# Side-chain swaps in a minibinder against a Bacillales racemase

The starting design was an 86-residue helical minibinder set against an Asp/Glu/hydantoin racemase from Bacillales. All structures and outcomes were computed, and none was measured in the laboratory.

Target sequence: MKKRIGCLHAHYSNIPYIEQALSVYGAELLHFVDPALVYRISSDKTFSQVDAQQKVNEQLEWIAKANVDAILITCTNYIALLQEDQQTVTIPVIKIDEPLFEHLCKQAQPQLLLFTNPATVEGTMRRLHEYAQKIGKHPVVEALVIDNSFELIMQGKQEQYLTVVSDYMRSLLRTMSNNISISVAQLSMVDAARIVQSEMNIAIGNPLEALTSYMENVQTERR

Starting design: GLAALGLSGRELAAIFMRLSLHQLIVNVMENPEISVEAAFAALSPEQRRTFKRIMRELRPRYERAAGRNEEQRRRLARLARLALES

The two are predicted to dock like this:
């Protein structure tokens, strides 16, 4: 039985990541992209937080009309606008980072969470601890930024980005104690994580594998 | 210059120390059989300095995580008192 998933993005670049992760299930994906909303949130001082919240809710309602089984939101700025007590749709809404947070909360070992974009660290770590609080967990996680890598992906140098991030992870893992695990925080890091995990036979958490594991559990529970 | 890792050994050691201290806090909060005083007394002077910093900056996060669990809140308060009074 195929799930139909409506995906809400701010930027088209997330589409290939989601297609790659969820194609294994044979899920039918409908993509909705609204870069103008994220531009207004960041650049238009006359666009209030209440206006932005209303617009995100309107987009969820619109996506729900496409007869989808769930909605996946890949933009953390849109996720931050959601209000817990304002449920505008009755179908599950999956926030891209929460499967990874659940994975981190289940780990027995301390985790080093790797980033390349320093601008996302504070928000991600805050949301991790807010999520953990809601489910009564105490994840032991520290953030680490891989320096001088984010500029490469911004310049479109994807092969160099992959190499730099992979090399950093290899070096880090050769230096680290066996009682600390690593995960990557960003979709753009997943390919590097998979390569290094395979090469070194060491589990490396990532948001796409966490998403697929979450989706597998949901399917199993529905049976 | 070119640094393959981008981090000094000192930076990594500081990260690992913070991880171990966060783990200590969680262990003390979750395990009533662990003596709060003994766990704190086992810390080195360097660990105590970092632990004091953690308690000053991040105690509210742990308090929120403990929520309505009065035993965890009490144990966290005892840890914080020891850290800040040392």
């Amino acid at each position: 039985m195929k799930k139909r998933i409506g995906c809400l993005h701010a930027h088209y670049s997330n589409i290939p990541y989601i297609e790659q992760a969820l194609s294994v299930y044979g899920a039918e994906l409908l993509h909705f992209v609204d870069p103008a909303l994220v531009y207004r949130i960041s650049s238009d001082k006359t666009f209030s937080q209440v206006d932005a919240q209303q617009k995100v809710n309107e987009q969820l309602e619109w996506i729900a009309k496409a007869n989808v089984d769930a909605i996946l939101i890949t933009c953390t700025n849109y996720i931050a606008l959601l209000q817990e007590d304002q449920q505008t749709v009755t179908i599950p809404v999956i926030k891209i980072d929460e499967p990874l947070f659940e994975h981190l909360c289940k780990q027995a070992q301390p985790q080093l969470l790797l980033f390349t974009n320093p601008a996302t660290v504070e928000g991600t770590m805050r949301r991790l601890h807010e999520y953990a609080q809601k489910i009564g967990k105490h994840p032991v996680v520290e953030a680490l930024v891989i320096d001088n890598s984010f500029e490469l992906i911004m310049q479109g140098k994807q092969e160099q980005y992959l190499t730099v991030v992979s090399d950093y992870m290899r070096s880090l893992l050769r230096t680290m104690s066996n009682n600390i695990s690593i995960s990557v925080a960003q979709l753009s890091m997943v390919d590097a994580a998979r390569i290094v995990q395979s090469e070194m036979n060491i589990a490396i958490g990532n948001p796409l594998e966490a998403l697929t594991s979450y989706m597998e559990n949901v399917q199993t529970e529905r049976r | 210059g070119l640094a393959a890792l981008g981090l000094s050994g000192r930076e990594l050691a500081a990260i690992f120390m913070r991880l171990s201290l966060h783990q200590l806090i969680v262990n003390v909060m979750e395990n009533p059989e662990i003596s709060v005083e003994a766990a704190f007394a086992a810390l080195s002077p360097e660990q105590r300095r970092t632990f004091k910093r953690i308690m000053r900056e991040l105690r509210p996060r742990y308090e929120r995580a403990a929520g309505r669990n009065e035993e965890q809140r009490r144990r966290l308060a005892r840890l914080a008192r020891l850290a800040l009074e040392s």

The binder's first helix lay across the target's strands, with I15 and R18 at target E142, F16 on M176 and I180, and L19 among P110, V140, V141, E142 and I180. Further along, binder Q23, V26 and E30 covered target V140 and H138. The binder's opening loop reached target L144 and the helix bearing Y168, while its third helix met target H129 and Q133.

## 1. Q72I

The Q72I variant's predicted affinity was lower than that of the starting baseline. In helix 4, glutamine had grazed target H138, whereas isoleucine found no lasting partner. Binder L5 also lost its backbone hydrogen bond to target Y168, suggesting an indirect effect.

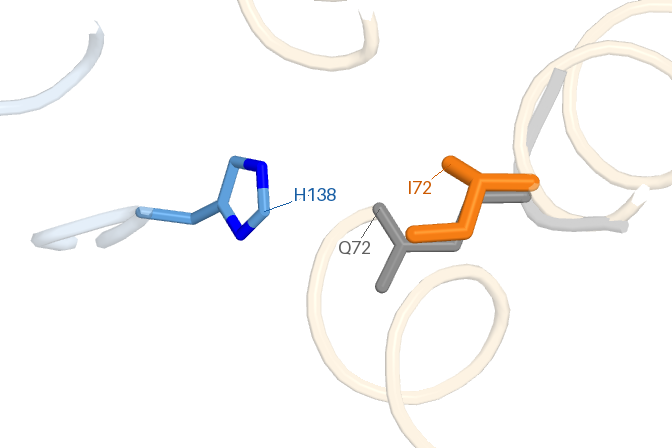
Q72I near target H138, with the old side chain gray, the new one orange and target residues blue. Dashes in these pictures mark polar contacts in a single prediction; some don't hold up in repeat predictions, and the text doesn't count them.

## 2. L7I and E11R

L7I with E11R rendered the binder more potent in predicted binding, and both entered the baseline. Loop residue 7 moved from target L144 to Y168. In helix 1, where glutamate had made no steady contact, arginine formed a salt bridge with target D147 and a hydrogen bond to the V145 backbone. Charge pairing plausibly helped, although neither swap was tested alone.

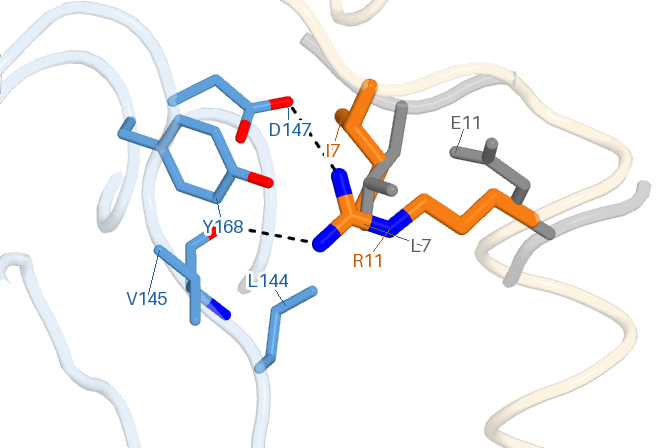
L7I and E11R with target L144, V145, D147 and Y168.

## 3. L5F and R64M

What L5F and R64M produced was weaker modelled binding. The loop's new phenylalanine spread from target Y168 onto D167 and S171, while methionine in helix 3 retained packing against target Q133. These contacts left the decline unexplained.

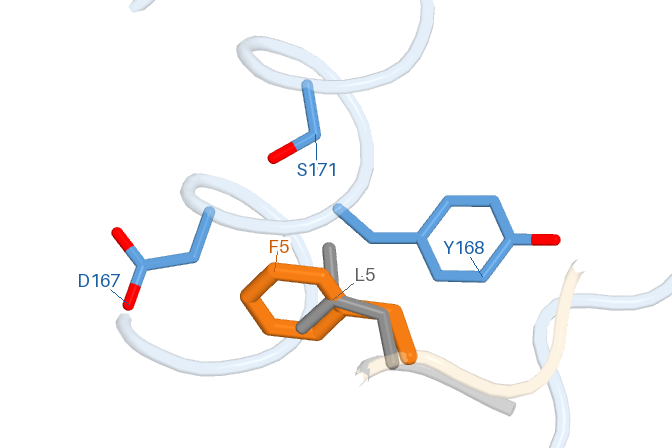
L5F beside target D167, Y168 and S171.

## 4. F16A and A65L

The variant carrying F16A and A65L was expected to bind more weakly than the baseline. Alanine in helix 1 gave up target M176 and scarcely reached I180. That lost hydrophobic cover may have outweighed the new leucine's packing from helix 3 against target Q133 and H138.

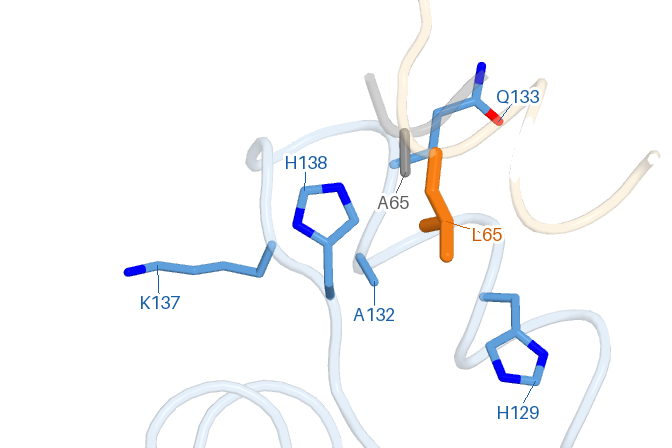
A65L among target H129, A132, Q133, K137 and H138.

## 5. F16W and A65H

Two enlargements, F16W and A65H, greatly weakened predicted binding. The binder could no longer be placed reliably, so its new contacts were unknown. Tryptophan may have been too bulky beside target M176 and I180, or histidine unsuitable near Q133 and H138.

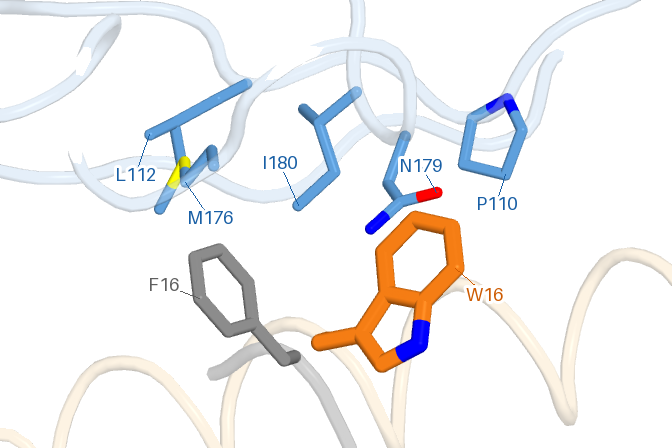
F16W with target P110, L112, M176, N179 and I180.

## 6. L19M and E30K

With L19M and E30K, computed affinity fell far below the baseline, and no dependable arrangement emerged. The step replaced a well-surrounded leucine in helix 1 with a more flexible side chain and reversed a charge beside target H138. Either could have been responsible.

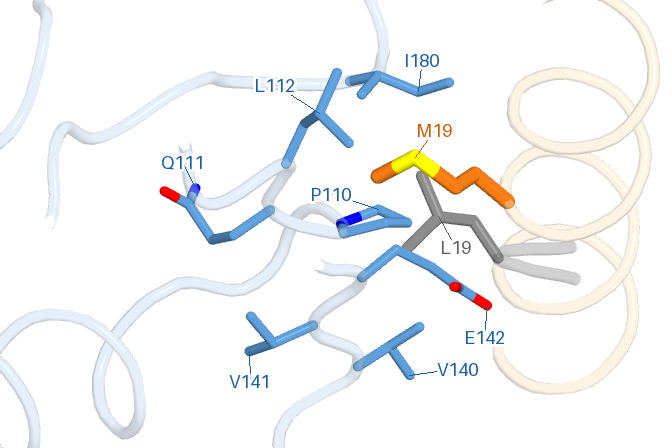
L19M amid target residues including P110, V140, E142 and I180.

## 7. L2A and R61E

L2A and R61E rendered the binder much less potent in modelled binding. Shortening loop residue 2 removed packing against target S171 and T175, while glutamate in helix 3 lost arginine's hydrogen bond and packing with target H129. Two separate footholds disappeared together, so their costs could not be separated.

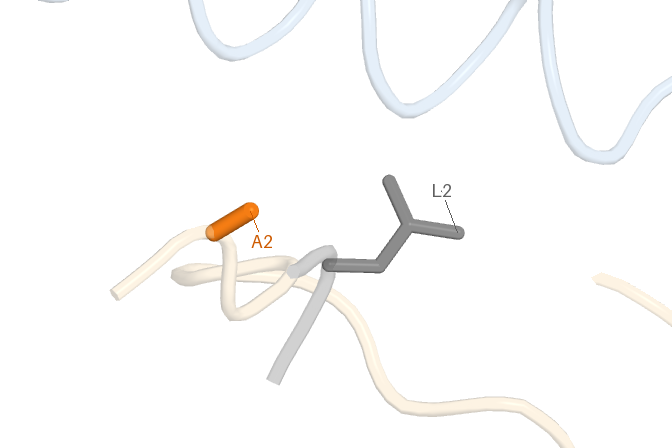
L2A, with the old binder overlaid on the new pose and no target residue near enough to draw.

## 8. L58E

What L58E produced was tighter predicted binding, and it joined the baseline. Neither side chain at this helix 3 position steadily touched the target, so contacts did not explain the gain. Glutamate might have stabilized the helix through nearby binder R61, but this remained conjecture.

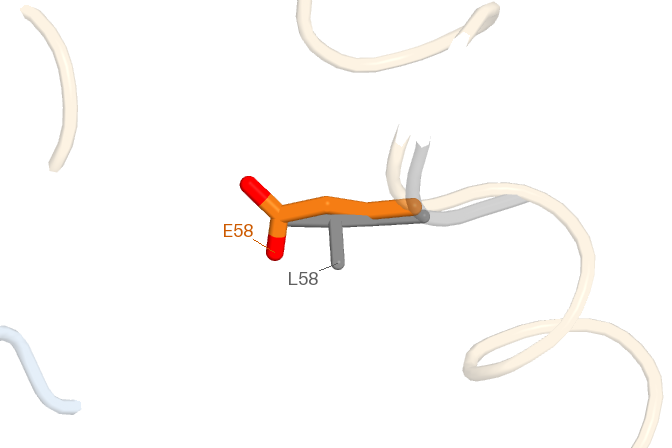
L58E, with no target residue close enough to show.

## 9. M29R

The M29R variant was expected to bind far more weakly than the baseline. Both side chains only brushed target H138, but binder V26 lost target H138 and V140, and binder E30 also lost H138. The long, charged arginine apparently unsettled this end of helix 1.

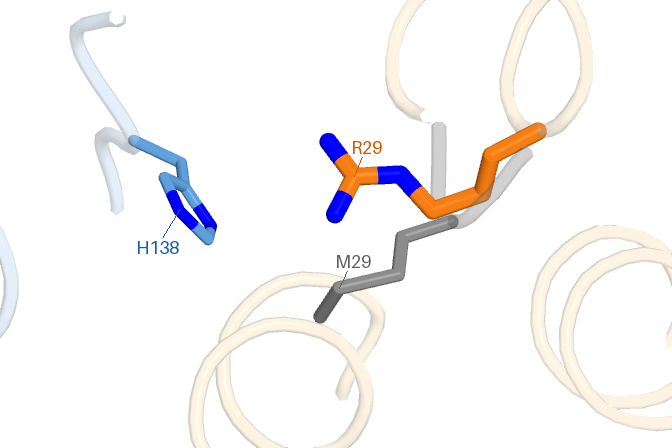
M29R near target H138.

## 10. L12P and R61V

Two helical swaps, L12P and R61V, sharply weakened computed binding and left the binder's placement uncertain. Leucine had rested against target L172, and proline, lacking a backbone amide hydrogen, may have distorted helix 1. Valine, meanwhile, could not reproduce arginine's hydrogen bond to target H129.

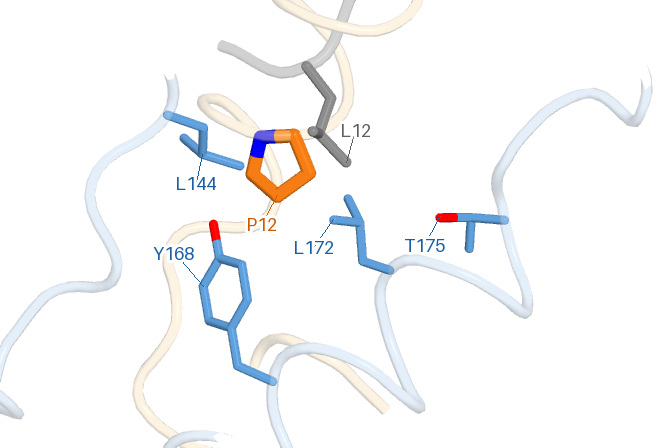
L12P with target L144, Y168, L172 and T175.

## 11. F16H and E30V

With F16H and E30V, predicted affinity was higher than the baseline's, and both were kept. Histidine retained target I180 and exchanged M176 for the polar S177, while valine preserved packing against target H138. Binder I7 gained target L172, binder L12 moved from L172 to T175 and M176, and binder L2 let go. This repacking may have helped, though neither swap could be credited alone.

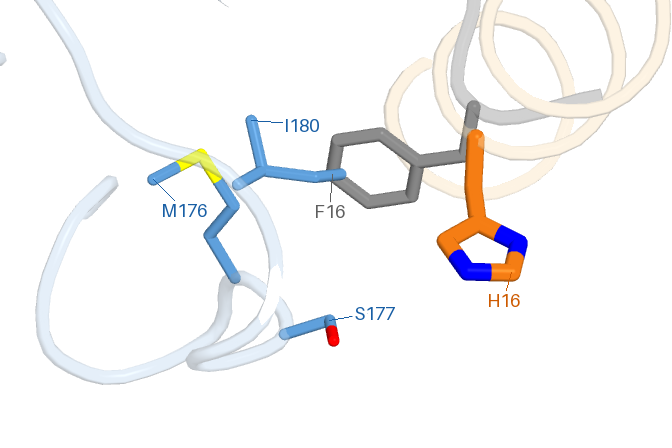
F16H beside target M176, S177 and I180.

## 12. V26I and R64M

V26I and R64M rendered the binder less potent in predicted binding. The larger isoleucine kept target H138 but lost V140. Methionine traded a backbone hydrogen bond with target Q133 for packing against H129, E130 and Q133, and binder R61 lost its hydrogen bond to H129. Nonpolar contact seemed a poor substitute on this polar patch.

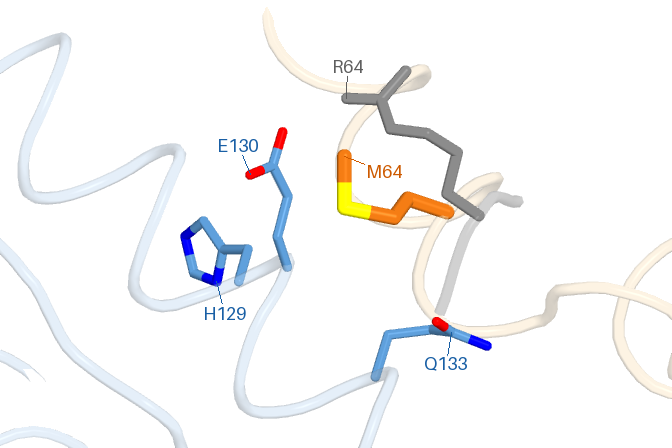
R64M against target H129, E130 and Q133.

## 13. L5I

What L5I produced was essentially unaltered modelled binding, and the baseline stood. Isoleucine settled against target Y168, which leucine had only skimmed, but this closer loop contact brought no evident benefit.

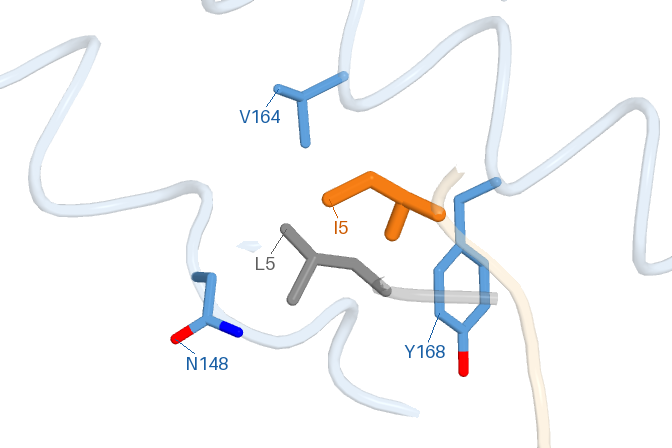
L5I with target N148, V164 and Y168.

## 14. L2I

The L2I variant was expected to bind about as well as the baseline and was not retained. Neither loop side chain held the target steadily, which probably explained the tolerance. Binder R64 lost its backbone hydrogen bond with target Q133 at little apparent cost.

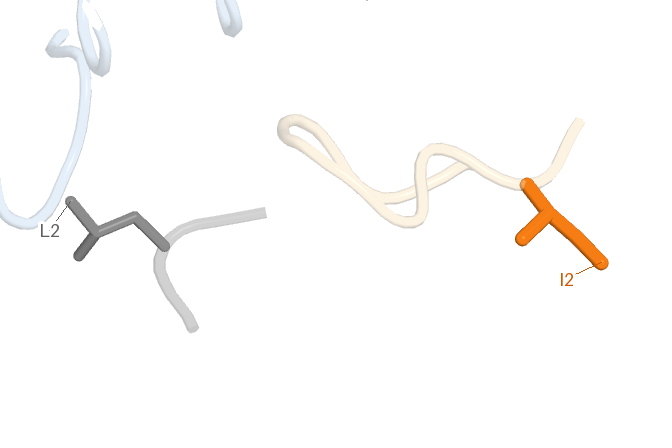
L2I, with the old binder superimposed on the new pose and no target residue within drawing range.

## 15. V26W

An aromatic swap, V26W, greatly weakened predicted binding. Like isoleucine earlier, tryptophan kept target H138 but lost V140, and here binder V30 also left H138. New contacts elsewhere, including binder Y62 on target H138, did not compensate, suggesting that position 26 had little room for bulk.

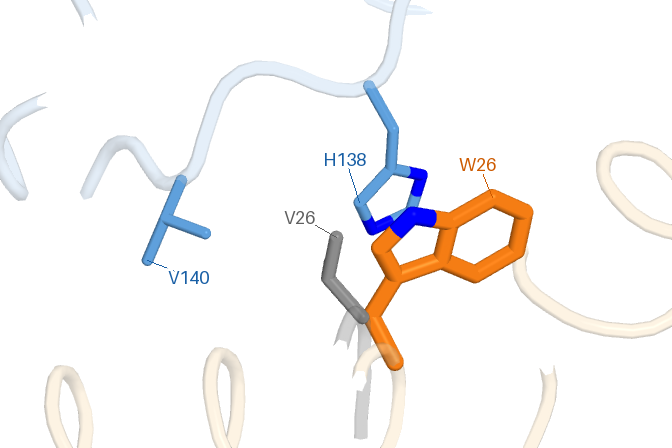
V26W beside target H138 and V140.

## 16. H16F and A65G

With H16F and A65G, computed affinity was lower than the baseline's. Phenylalanine returned from target S177 to M176, while binder I7, L12 and I15 lost target L172, M176 and L112, respectively. This partial reversal of step 11 was consistent with a preference for histidine, although glycine, still marginal to the interface, could have loosened helix 3.

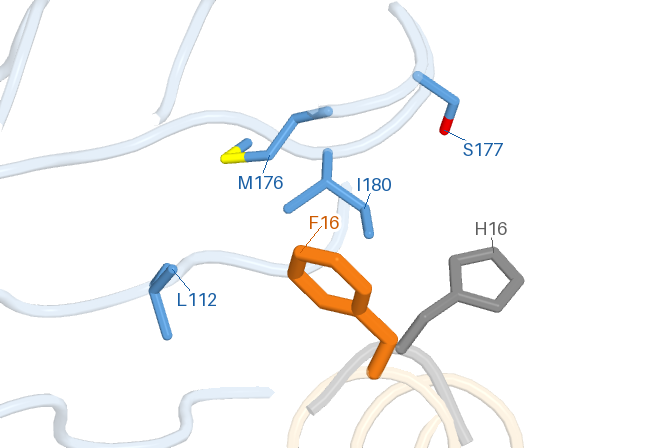
H16F with target L112, M176, S177 and I180.

## 17. R18H

R18H rendered the binder less potent in modelled binding. Histidine in helix 1 still lay against target E142, but a hydrogen bond replaced the salt bridge. Being shorter and mostly neutral, it was presumably a poorer partner for the carboxylate.

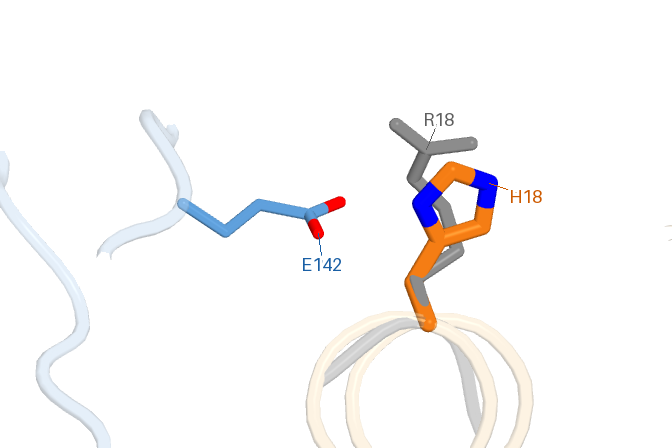
R18H next to target E142.

## 18. L5H

What L5H produced was roughly unchanged predicted binding, so leucine stayed. Histidine grazed target D167 and Y168, much as leucine had grazed Y168, consistent with a peripheral role for this loop position.

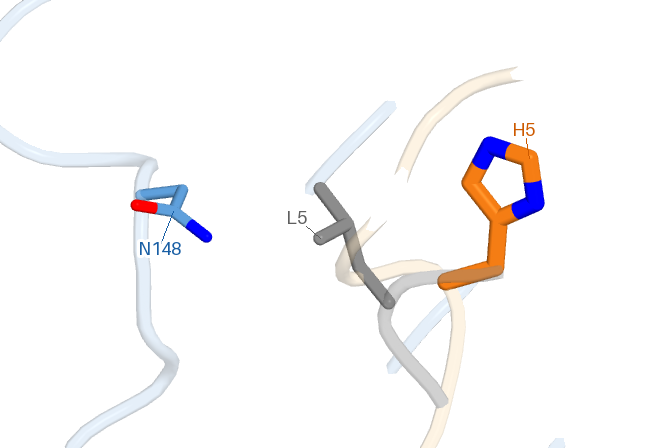
L5H near target N148.

## The final design and what the target favored

The best design emerged at step 11 and carried L7I, E11R, F16H, E30V and L58E. Its predicted binding was far stronger than that of the starting design, with a confidently modelled interface.

Final design: GLAALGISGRRLAAIHMRLSLHQLIVNVMVNPEISVEAAFAALSPEQRRTFKRIMREERPRYERAAGRNEEQRRRLARLARLALES

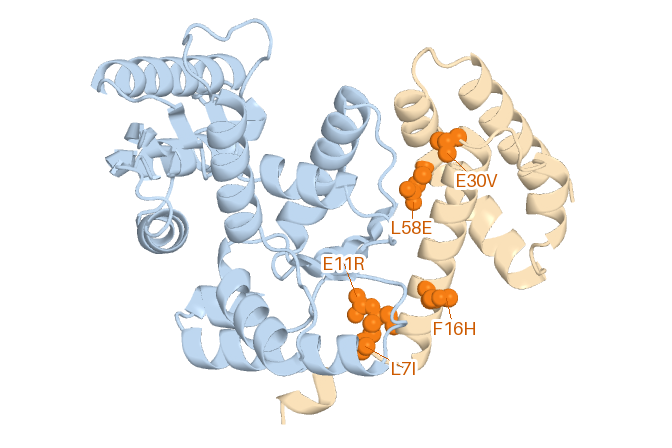
The final complex, with the target pale blue, the binder pale orange and side chains differing from the start as orange spheres.

The predictions favored an interface carried mainly by helix 1, with binder R11 and R18 pairing with target D147 and E142. Aliphatic side chains at binder positions 7, 12, 15 and 19 covered the largely hydrophobic surface around target L112, L144, Y168, L172, M176 and I180. Histidine at binder position 16 suited the edge by target S177, and compact valines at 26 and 30 fitted against target H138. In helix 3, the favored combination was arginine at 61 and 64, facing target H129 and Q133, with glutamate at 58 outside the contact surface.

The predictions disfavored bulk at binder position 26, arginine at 29, isoleucine at 72 and loss of the salt bridge at 18. Paired swaps also cautioned, less conclusively, against proline at 12, alanine or tryptophan at 16, methionine at 19, lysine at 30, and replacing R61, R64 or A65.